Reshaping a nanobody against a cyanobacterial NTF2 family protein

The binder covers a surface where a helix, neighbouring loops and several strands of the target come together. The target is a nuclear transport factor 2 (NTF2) family protein from Cyanobacteriota, possibly one domain of it, and the binder is a 115-residue nanobody.

Target sequence: METREIAVIERLQQAQNAQNLEALLACFAPNFQGNHPLHPERELEGIEGARKNWSGIFHAIPNFHSELLRSAVEGDTAWAEWYWFGTHRDGSQFGMRGVTILGIQADQIEWARLYMEPVSASSE

Starting nanobody: QVQLVESGGGLVQAGGSLRLSCAASGFTVKDYTMYWYRQAPGKEREWVAAIIGIFAIREYADSVKGRFTISRDNAKNTVYLQMNSLKPEDTAVYYCYVFEDEDYWGQGTQVTVSA

This is the structural model for those sequences.
């Protein structure tokens, strides 16, 4: 039914929606590397890079919500389309949409290529 | 040891511009969520802007939206606040802030906007 790769994506989503940093980090392999091809300066280096990034996101957006819109799997590679949204601690709206491409080995994400961009969260 | 040092404050006429800098040490700004806050005399410290995580998600208080821009230069390990179309009500001490396991604040830099 669901593939191993889809199960990893769903675990990641659940951790994001629970703001559970340790569960989120458990989705990543010890040698994890993530990059942002449209913003090359945004290289994520290892688990500690992910920890710093997501710790800050959950602190800034305490109700962070991750909606998985679509996914596809080819071999050990998964494509996931996301809508991320929430409310900043001081009331302003946050929104982000895009695609992540994930290399998955042994039920963990080994590498990620992220095409996530901000969108207007203010919608009438 | 985490340290934040703000600079770039000063006296400016209404309608003018200033750029504040927050030089960071003890950590690398690219992975972190960094904030600007301000505190006017007799008022509570209020949030102004944030640059969130490695995605550089930028958020602004309604009172500064469209006038202020937060940015960062990872090579210089520095976060900026570009303040345009300044108003007298923007007068405050501006603080850089980061949260890791605890709160870290800079010393603040004074911005004074005359009518």
């Amino acid at each position: 039914m669901e593939t191993r790769e889809i199960a990893v994506i769903e675990r990641l989503q659940q951790a994001q929606n629970a703001q559970n940093l340790e569960a989120l980090l458990a989705c990543f392999a010890p040698n994890f590397q993530g990059n942002h091809p449209l913003h090359p300066e945004r290289e994520l280096e290892g688990i500690e890079g992910a920890r710093k990034n997501w710790s800050g996101i959950f602190h800034a957006i305490p109700n962070f919500h991750s909606e998985l819109l679509r996914s596809a799997v080819e071999g050990d590679t998964a494509w996931a389309e996301w809508y991320w949204f929430g409310t900043h601690r001081d009331g302003s709206q946050f929104g982000m949409r895009g695609v992540t491409i994930l290399g998955i080995q042994a039920d963990q994400i080994e590498w990620a290529r992220l095409y996530m961009e901000p969108v207007s969260a203010s919608s009438e | 040891q985490v340290q934040l040092v703000e600079s770039g404050g000063g006296l400016v006429q209404a309608g003018g511009s200033l750029r504040l800098s927050c030089a960071a040490s003890g950590f690398t700004v690219k992975d972190y969520t960094m904030y600007w806050y301000r505190q006017a005399p007799g008022k509570e410290r209020e949030w102004v802007a944030a640059i969130i995580g490695i995605f550089a998600i930028r958020e602004y208080a309604d009172s500064v939206k469209g006038r202020f821009t937060i940015s960062r230069d990872n090579a210089k390990n520095t976060v900026y606040l570009q303040m345009n179309s300044l108003k007298p009500e923007d007068t405050a001490v501006y603080y850089c802030y980061v949260f890791e396991d605890e709160d870290y604040w800079g010393q603040g830099t004074q911005v004074t906007v005359s009518a």

All structures and binding outcomes here come from computation rather than experiment. Residues are numbered sequentially along each chain, not by an antibody scheme. Each step makes replacements in the reference, the best binder so far.

1. Q: Does p.Ile54Val, in CDR2, gain or lose affinity for the target? A: Neither; predicted affinity is conserved, and the reference stands. Valine still touches the target's Arg42, Leu44 and Asn53, but gives up Glu43 and a backbone hydrogen bond to Arg42. Isoleucine's extra carbon seems dispensable.

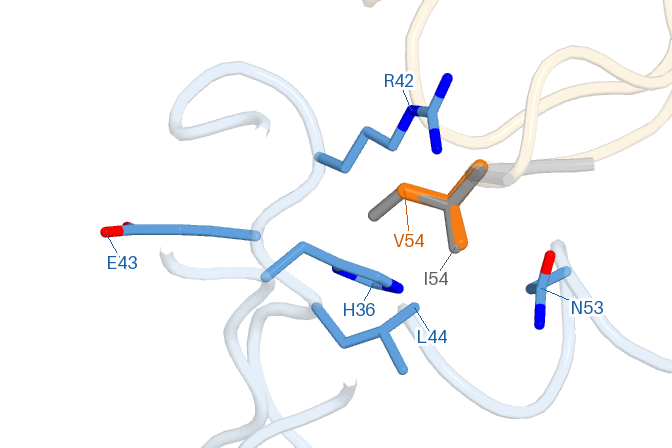
p.Ile54Val near target Arg42, Leu44 and Asn53, with the old side chain gray, the new one orange and target residues blue. The close-ups each come from a single predicted structure, whose polar contacts are dashed; the description keeps to bonds found in a majority of the models.

2. Q: Is p.Tyr35Glu, in CDR1, a good or bad idea for binding? A: Good: predicted affinity rises sharply, making this the reference. Tyrosine hydrogen-bonded to the target's His59; glutamate instead hydrogen-bonds to His88 and forms a salt bridge with Arg89. Binder Tyr37 gains a hydrogen bond to target Asp90, and binder Tyr97 one to His59. The acid probably anchors a polar network on this loop.

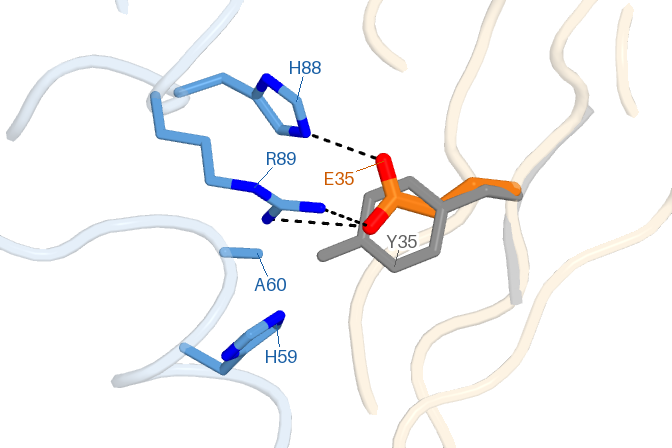
p.Tyr35Glu with target His59, His88 and Arg89.

3. Q: Does the variant with p.Asp31Glu and p.Tyr32Ile in CDR1 and p.Phe55Tyr in CDR2 outperform the reference? A: No, they are predicted to perform alike, so nothing is kept. Both CDR1 positions still lie against the target's Lys52. Tyrosine keeps phenylalanine's contacts in the largely hydrophobic pocket around target Trp84 and Met96, except Met116, which may explain the tolerance.

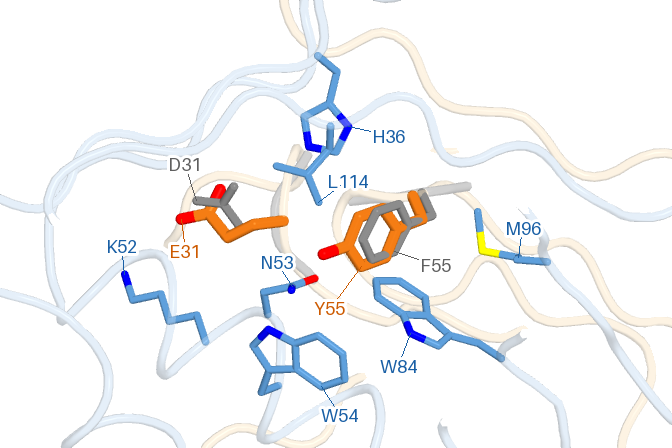
p.Phe55Tyr and p.Asp31Glu with target His36, Lys52, Trp84 and Met96.

4. Q: How does the combination of p.Glu35Val, p.Gly53Arg (CDR2) and p.Phe99Arg (CDR3) compare with the reference? A: It falls far short in predicted affinity and is dropped. No reliable binding mode emerges. Valine cannot form glutamate's salt bridge, and arginine may not fit where glycine skimmed the target's Asn53 and Ile57, but the effects cannot be separated.

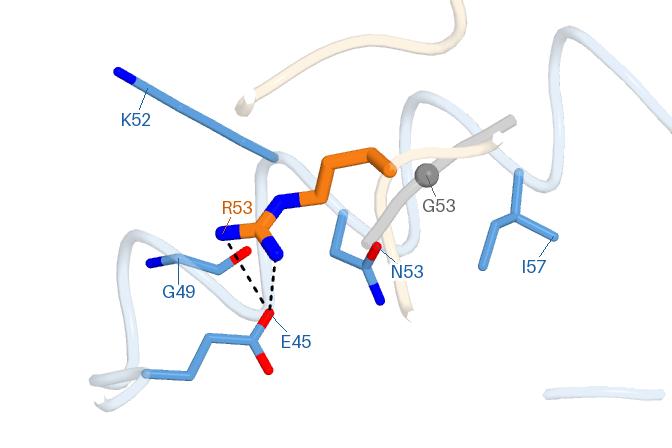
p.Gly53Arg with target Lys52, Asn53 and Ile57.

5. Q: Would the nanobody bind better or worse after p.Phe99Arg alone? A: Worse, the model suggests, so phenylalanine stays. Arginine still rests on the target's His59, but binder Tyr37 and Tyr97 lose their hydrogen bonds to the target. An aromatic ring may suit the histidine better than a flexible, charged chain does.

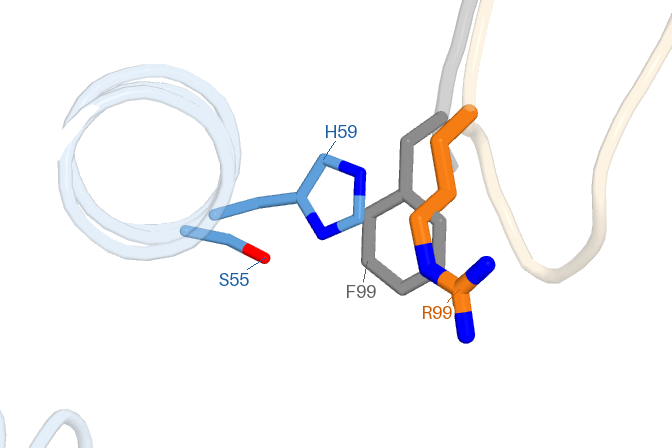
p.Phe99Arg with target Ser55 and His59.

6. Q: Is affinity gained or lost with p.Tyr32Asp, p.Ile54Leu and p.Phe55Pro together? A: Much is lost in the prediction, and the set is discarded. Aspartate only grazes the target's Lys52, leucine touches just His36, and proline keeps only Met96 of the pocket. The backbone hydrogen bonds from binder positions 54 and 55 vanish. Proline plausibly distorts CDR2, though it is not tested alone.

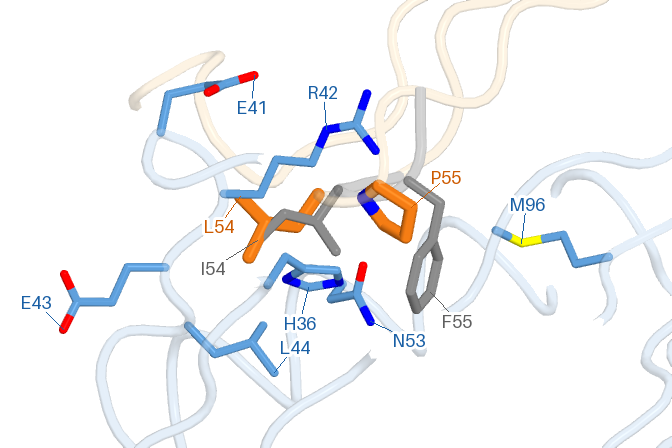
p.Ile54Leu and p.Phe55Pro with target His36, Arg42, Asn53 and Met96.

7. Q: Good idea or bad idea: p.Lys30His in CDR1? A: Neither, really; predicted binding holds steady and lysine stays. Histidine makes the same hydrogen bond to the backbone of target Glu43, so a full positive charge appears unnecessary here.

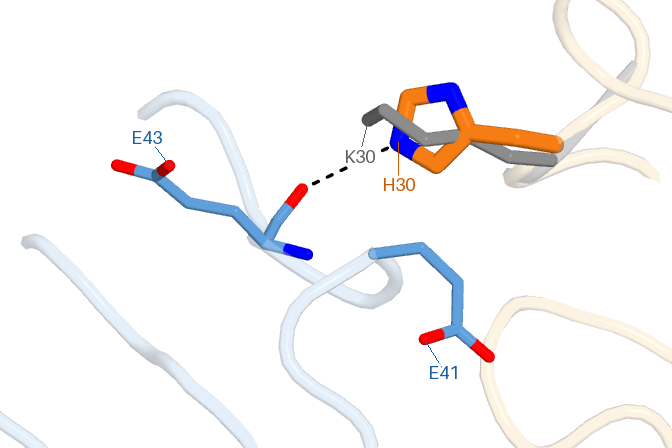
p.Lys30His with target Glu41 and Glu43.

8. Q: Do p.Glu35Tyr and, in CDR2, p.Ile52Trp and p.Ile54His together beat the reference? A: No, they are predicted to underperform badly and are dropped. The complex cannot be modelled with confidence. Restoring tyrosine undoes the gain of step 2, and tryptophan may crowd the target's Ile57, Ala60 and Ile61, against which binder Ile52 fitted.

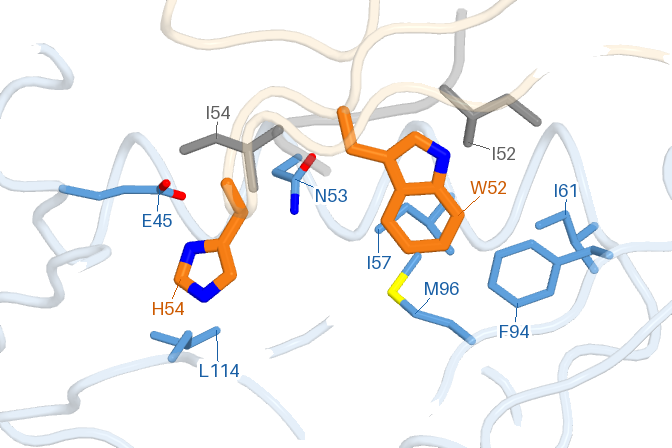
p.Ile54His and p.Ile52Trp with target Asn53, Ile57 and Ile61.

9. Q: How does p.Tyr97His, in CDR3, measure up to the reference? A: Its predicted affinity falls short, so tyrosine stays. The shorter histidine loses the hydrogen bond to target His59 and merely brushes Arg89. Binder Tyr37 also lets go of target Asp90, suggesting that the polar network depends on its neighbours.

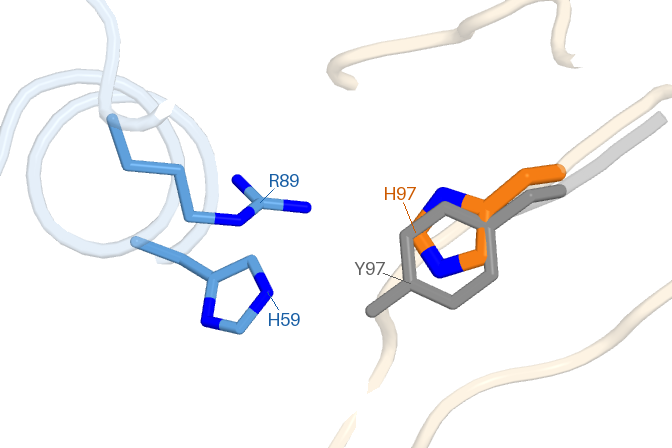
p.Tyr97His with target His59 and Arg89.

10. Q: Would binding be better or worse with p.Tyr97Arg? A: Worse in the model, and the reference is unchanged. The same two hydrogen bonds disappear, and arginine brings a positive charge close to the target's Arg89. Repulsion may contribute, but the losses shared with step 9 point to the missing tyrosine.

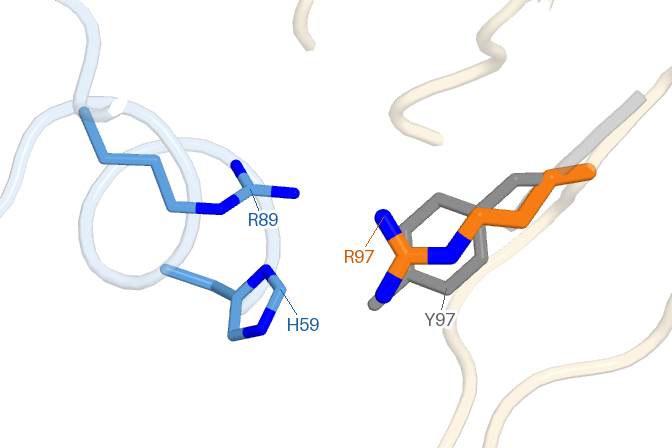
p.Tyr97Arg with target His59 and Arg89.

11. Q: Does combining p.Lys30Arg, p.Glu35Asn and p.Phe55Tyr raise or lower affinity? A: It lowers predicted affinity greatly and is not kept. No dependable pose is found. Binder Tyr55 was tolerated among the replacements of step 3, so suspicion falls on asparagine, which lacks the charge to pair with target Arg89, although this remains unproven.

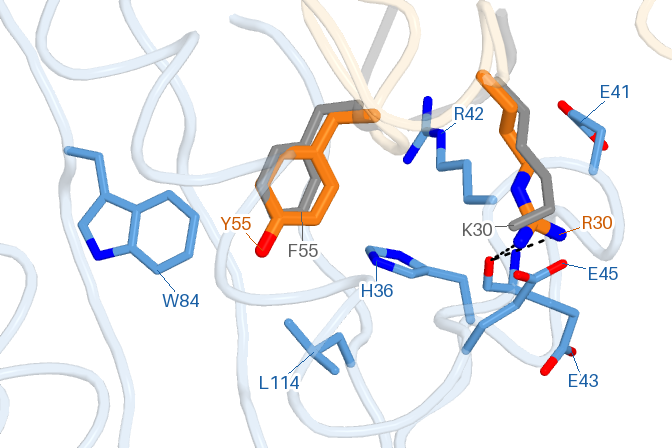
p.Phe55Tyr and p.Lys30Arg with target His36, Glu43 and Trp84.

12. Q: Is p.Thr33Tyr, in CDR1, good or bad for binding? A: Bad; predicted binding drops steeply, so threonine stays. Threonine sat against the target's Gly56 and hydrogen-bonded to its backbone. Tyrosine touches Gly56 and Ala60 without that bond, and the nanobody shifts, pulling its Ile52 off target Ala60 and Ile61. The ring is probably too bulky this close to the helix.

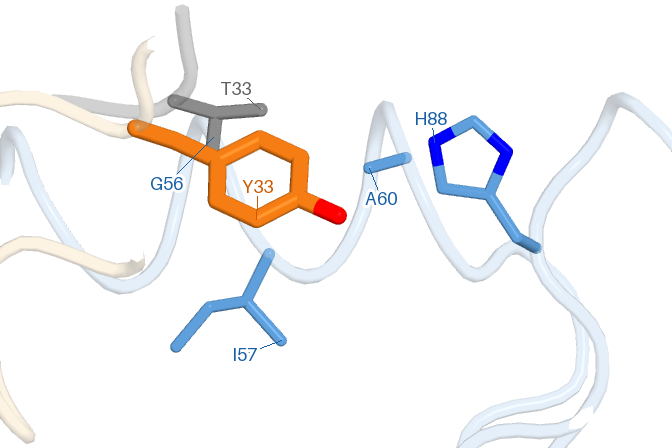
p.Thr33Tyr with target Gly56, Ile57 and Ala60.

13. Q: Does the CDR2 trio p.Ile54Val, p.Phe55Met and p.Ile57Val outperform the reference? A: Yes, in the prediction, and all three are carried forward. Methionine touches fewer pocket residues than phenylalanine but keeps the target's His36, Trp84, Met96 and Met116. Binder Val57 adds target Pro118 to its contacts with Phe94 and Met96. Val54 alone was neutral in step 1, so the gain may involve the other two, perhaps by letting the loop settle more easily.

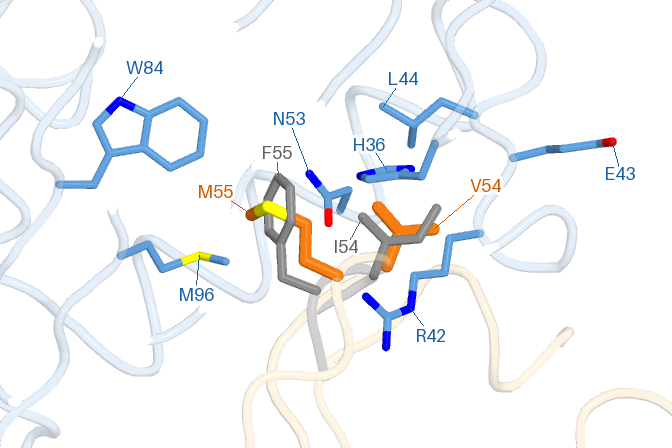
p.Phe55Met and p.Ile54Val with target His36, Arg42, Trp84 and Met96.

14. Q: How does p.Ala50Val, in CDR2, compare with the reference? A: It matches it closely in predicted affinity, and alanine stays. Valine turns a glancing contact with target His88 into real packing, so there seems to be room here but little reward.

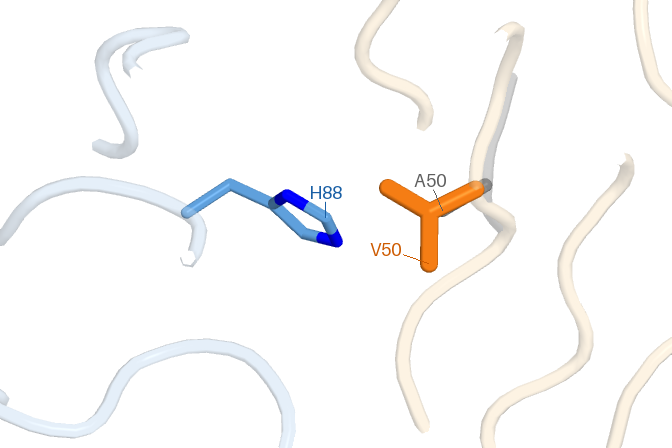
p.Ala50Val with target His88.

15. Q: Would the nanobody bind better or worse after p.Gly53Ser? A: Far worse, by prediction, so glycine stays. Serine presses on the target's Asn53 and Ile57 and even hydrogen-bonds to Asn53, while binder Asp31 loses its backbone bond to that residue. Glycine's small size or backbone freedom probably matters more than the added contacts.

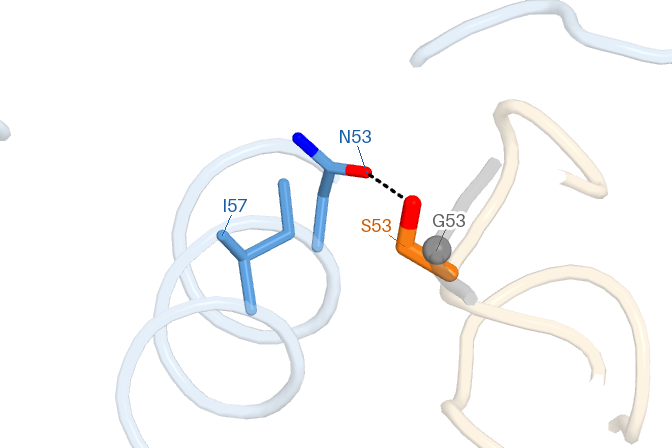
p.Gly53Ser with target Asn53 and Ile57.

16. Q: Does p.Asp31Val gain or lose affinity? A: It gains predicted affinity and becomes the reference. Like aspartate, valine lies against the target's Lys52 and keeps a backbone hydrogen bond to Asn53. Binder Glu100, in CDR3, now forms a salt bridge with Lys52. Valine may suit the lysine's hydrocarbon stem while leaving its charged tip to Glu100.

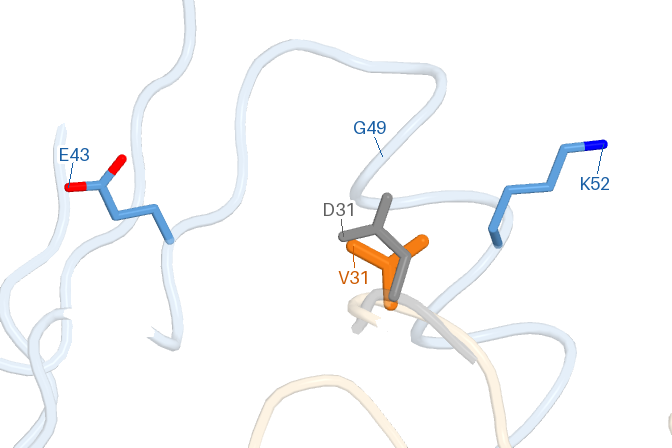
p.Asp31Val with target Glu43, Gly49 and Lys52.

17. Q: Is p.Tyr32Arg a good idea or a bad one? A: Neither; computed binding barely moves, and tyrosine stays. Arginine still packs against target Lys52 despite their like charges. Binder Val31 loses its backbone bond to target Asn53 while framework Trp47 gains a hydrogen bond to target His88, changes that may offset each other.

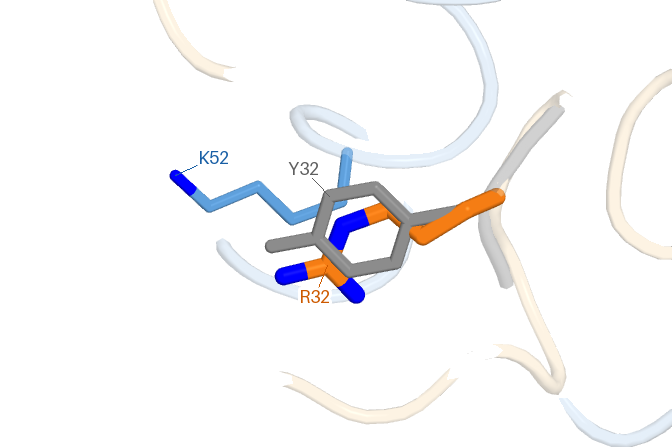
p.Tyr32Arg with target Lys52.

18. Q: Does p.Val54Tyr outperform the reference? A: No, it is predicted to underperform and is set aside. Tyrosine keeps valine's contacts and adds the target's Glu43 and Leu114, while binder Val31 loses its backbone bond to target Asn53. That bond also went in step 17 without cost, so the contacts do not explain the drop well; crowding is possible.

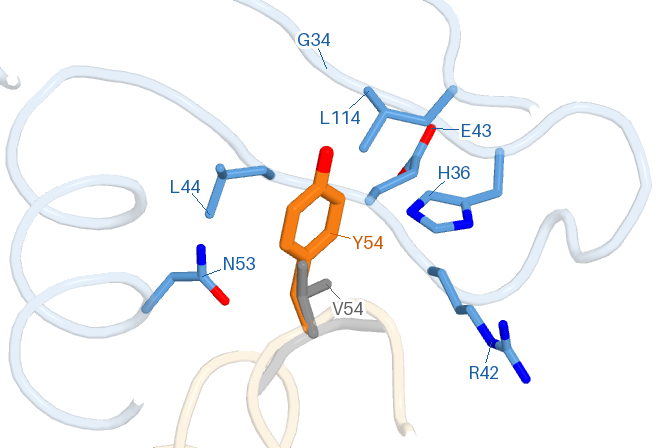
p.Val54Tyr with target His36, Arg42, Glu43, Asn53 and Leu114.

The best design overall comes from step 16. It carries p.Asp31Val, p.Tyr35Glu, p.Ile54Val, p.Phe55Met and p.Ile57Val, and is predicted to bind far better than the starting nanobody, with a confidently modelled interface.

Final nanobody: QVQLVESGGGLVQAGGSLRLSCAASGFTVKVYTMEWYRQAPGKEREWVAAIIGVMAVREYADSVKGRFTISRDNAKNTVYLQMNSLKPEDTAVYYCYVFEDEDYWGQGTQVTVSA

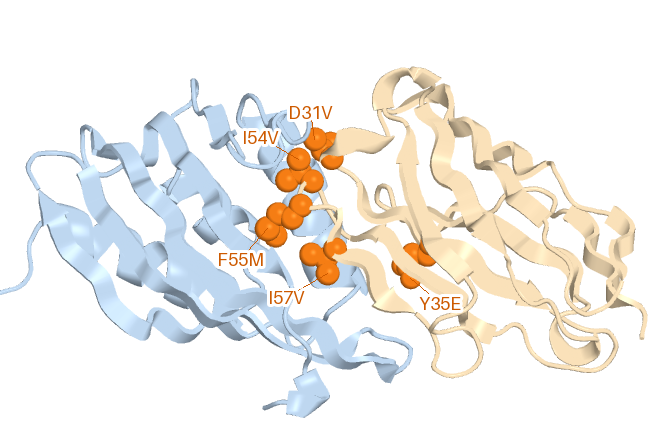
The final complex, with the target pale blue, the binder pale orange and side chains that differ from the start as orange spheres.

What does this target want from a binder? The predictions favor glutamate at binder position 35, facing the target's His88 and Arg89, supported by binder Tyr37 on the same loop and by the aromatic Tyr97 and Phe99 against target His59. In CDR2 they favor glycine at 53, a compact branched side chain at 54, and hydrophobic residues at 55 and 57, with methionine and valine in the best combination, over the target's Trp84, Phe94 and Met96. Valine at binder position 31 suits target Lys52, with binder Glu100 supplying the opposite charge. Binder positions 30, 32 and 50 show some latitude.

The predictions argue against bulky rings at binder positions 33 and 54, even a small side chain at 53, arginine at 97 or 99, and histidine at 97. Combinations that remove Glu35 or put proline at 55 also fare badly. More contacts do not by themselves improve predicted binding.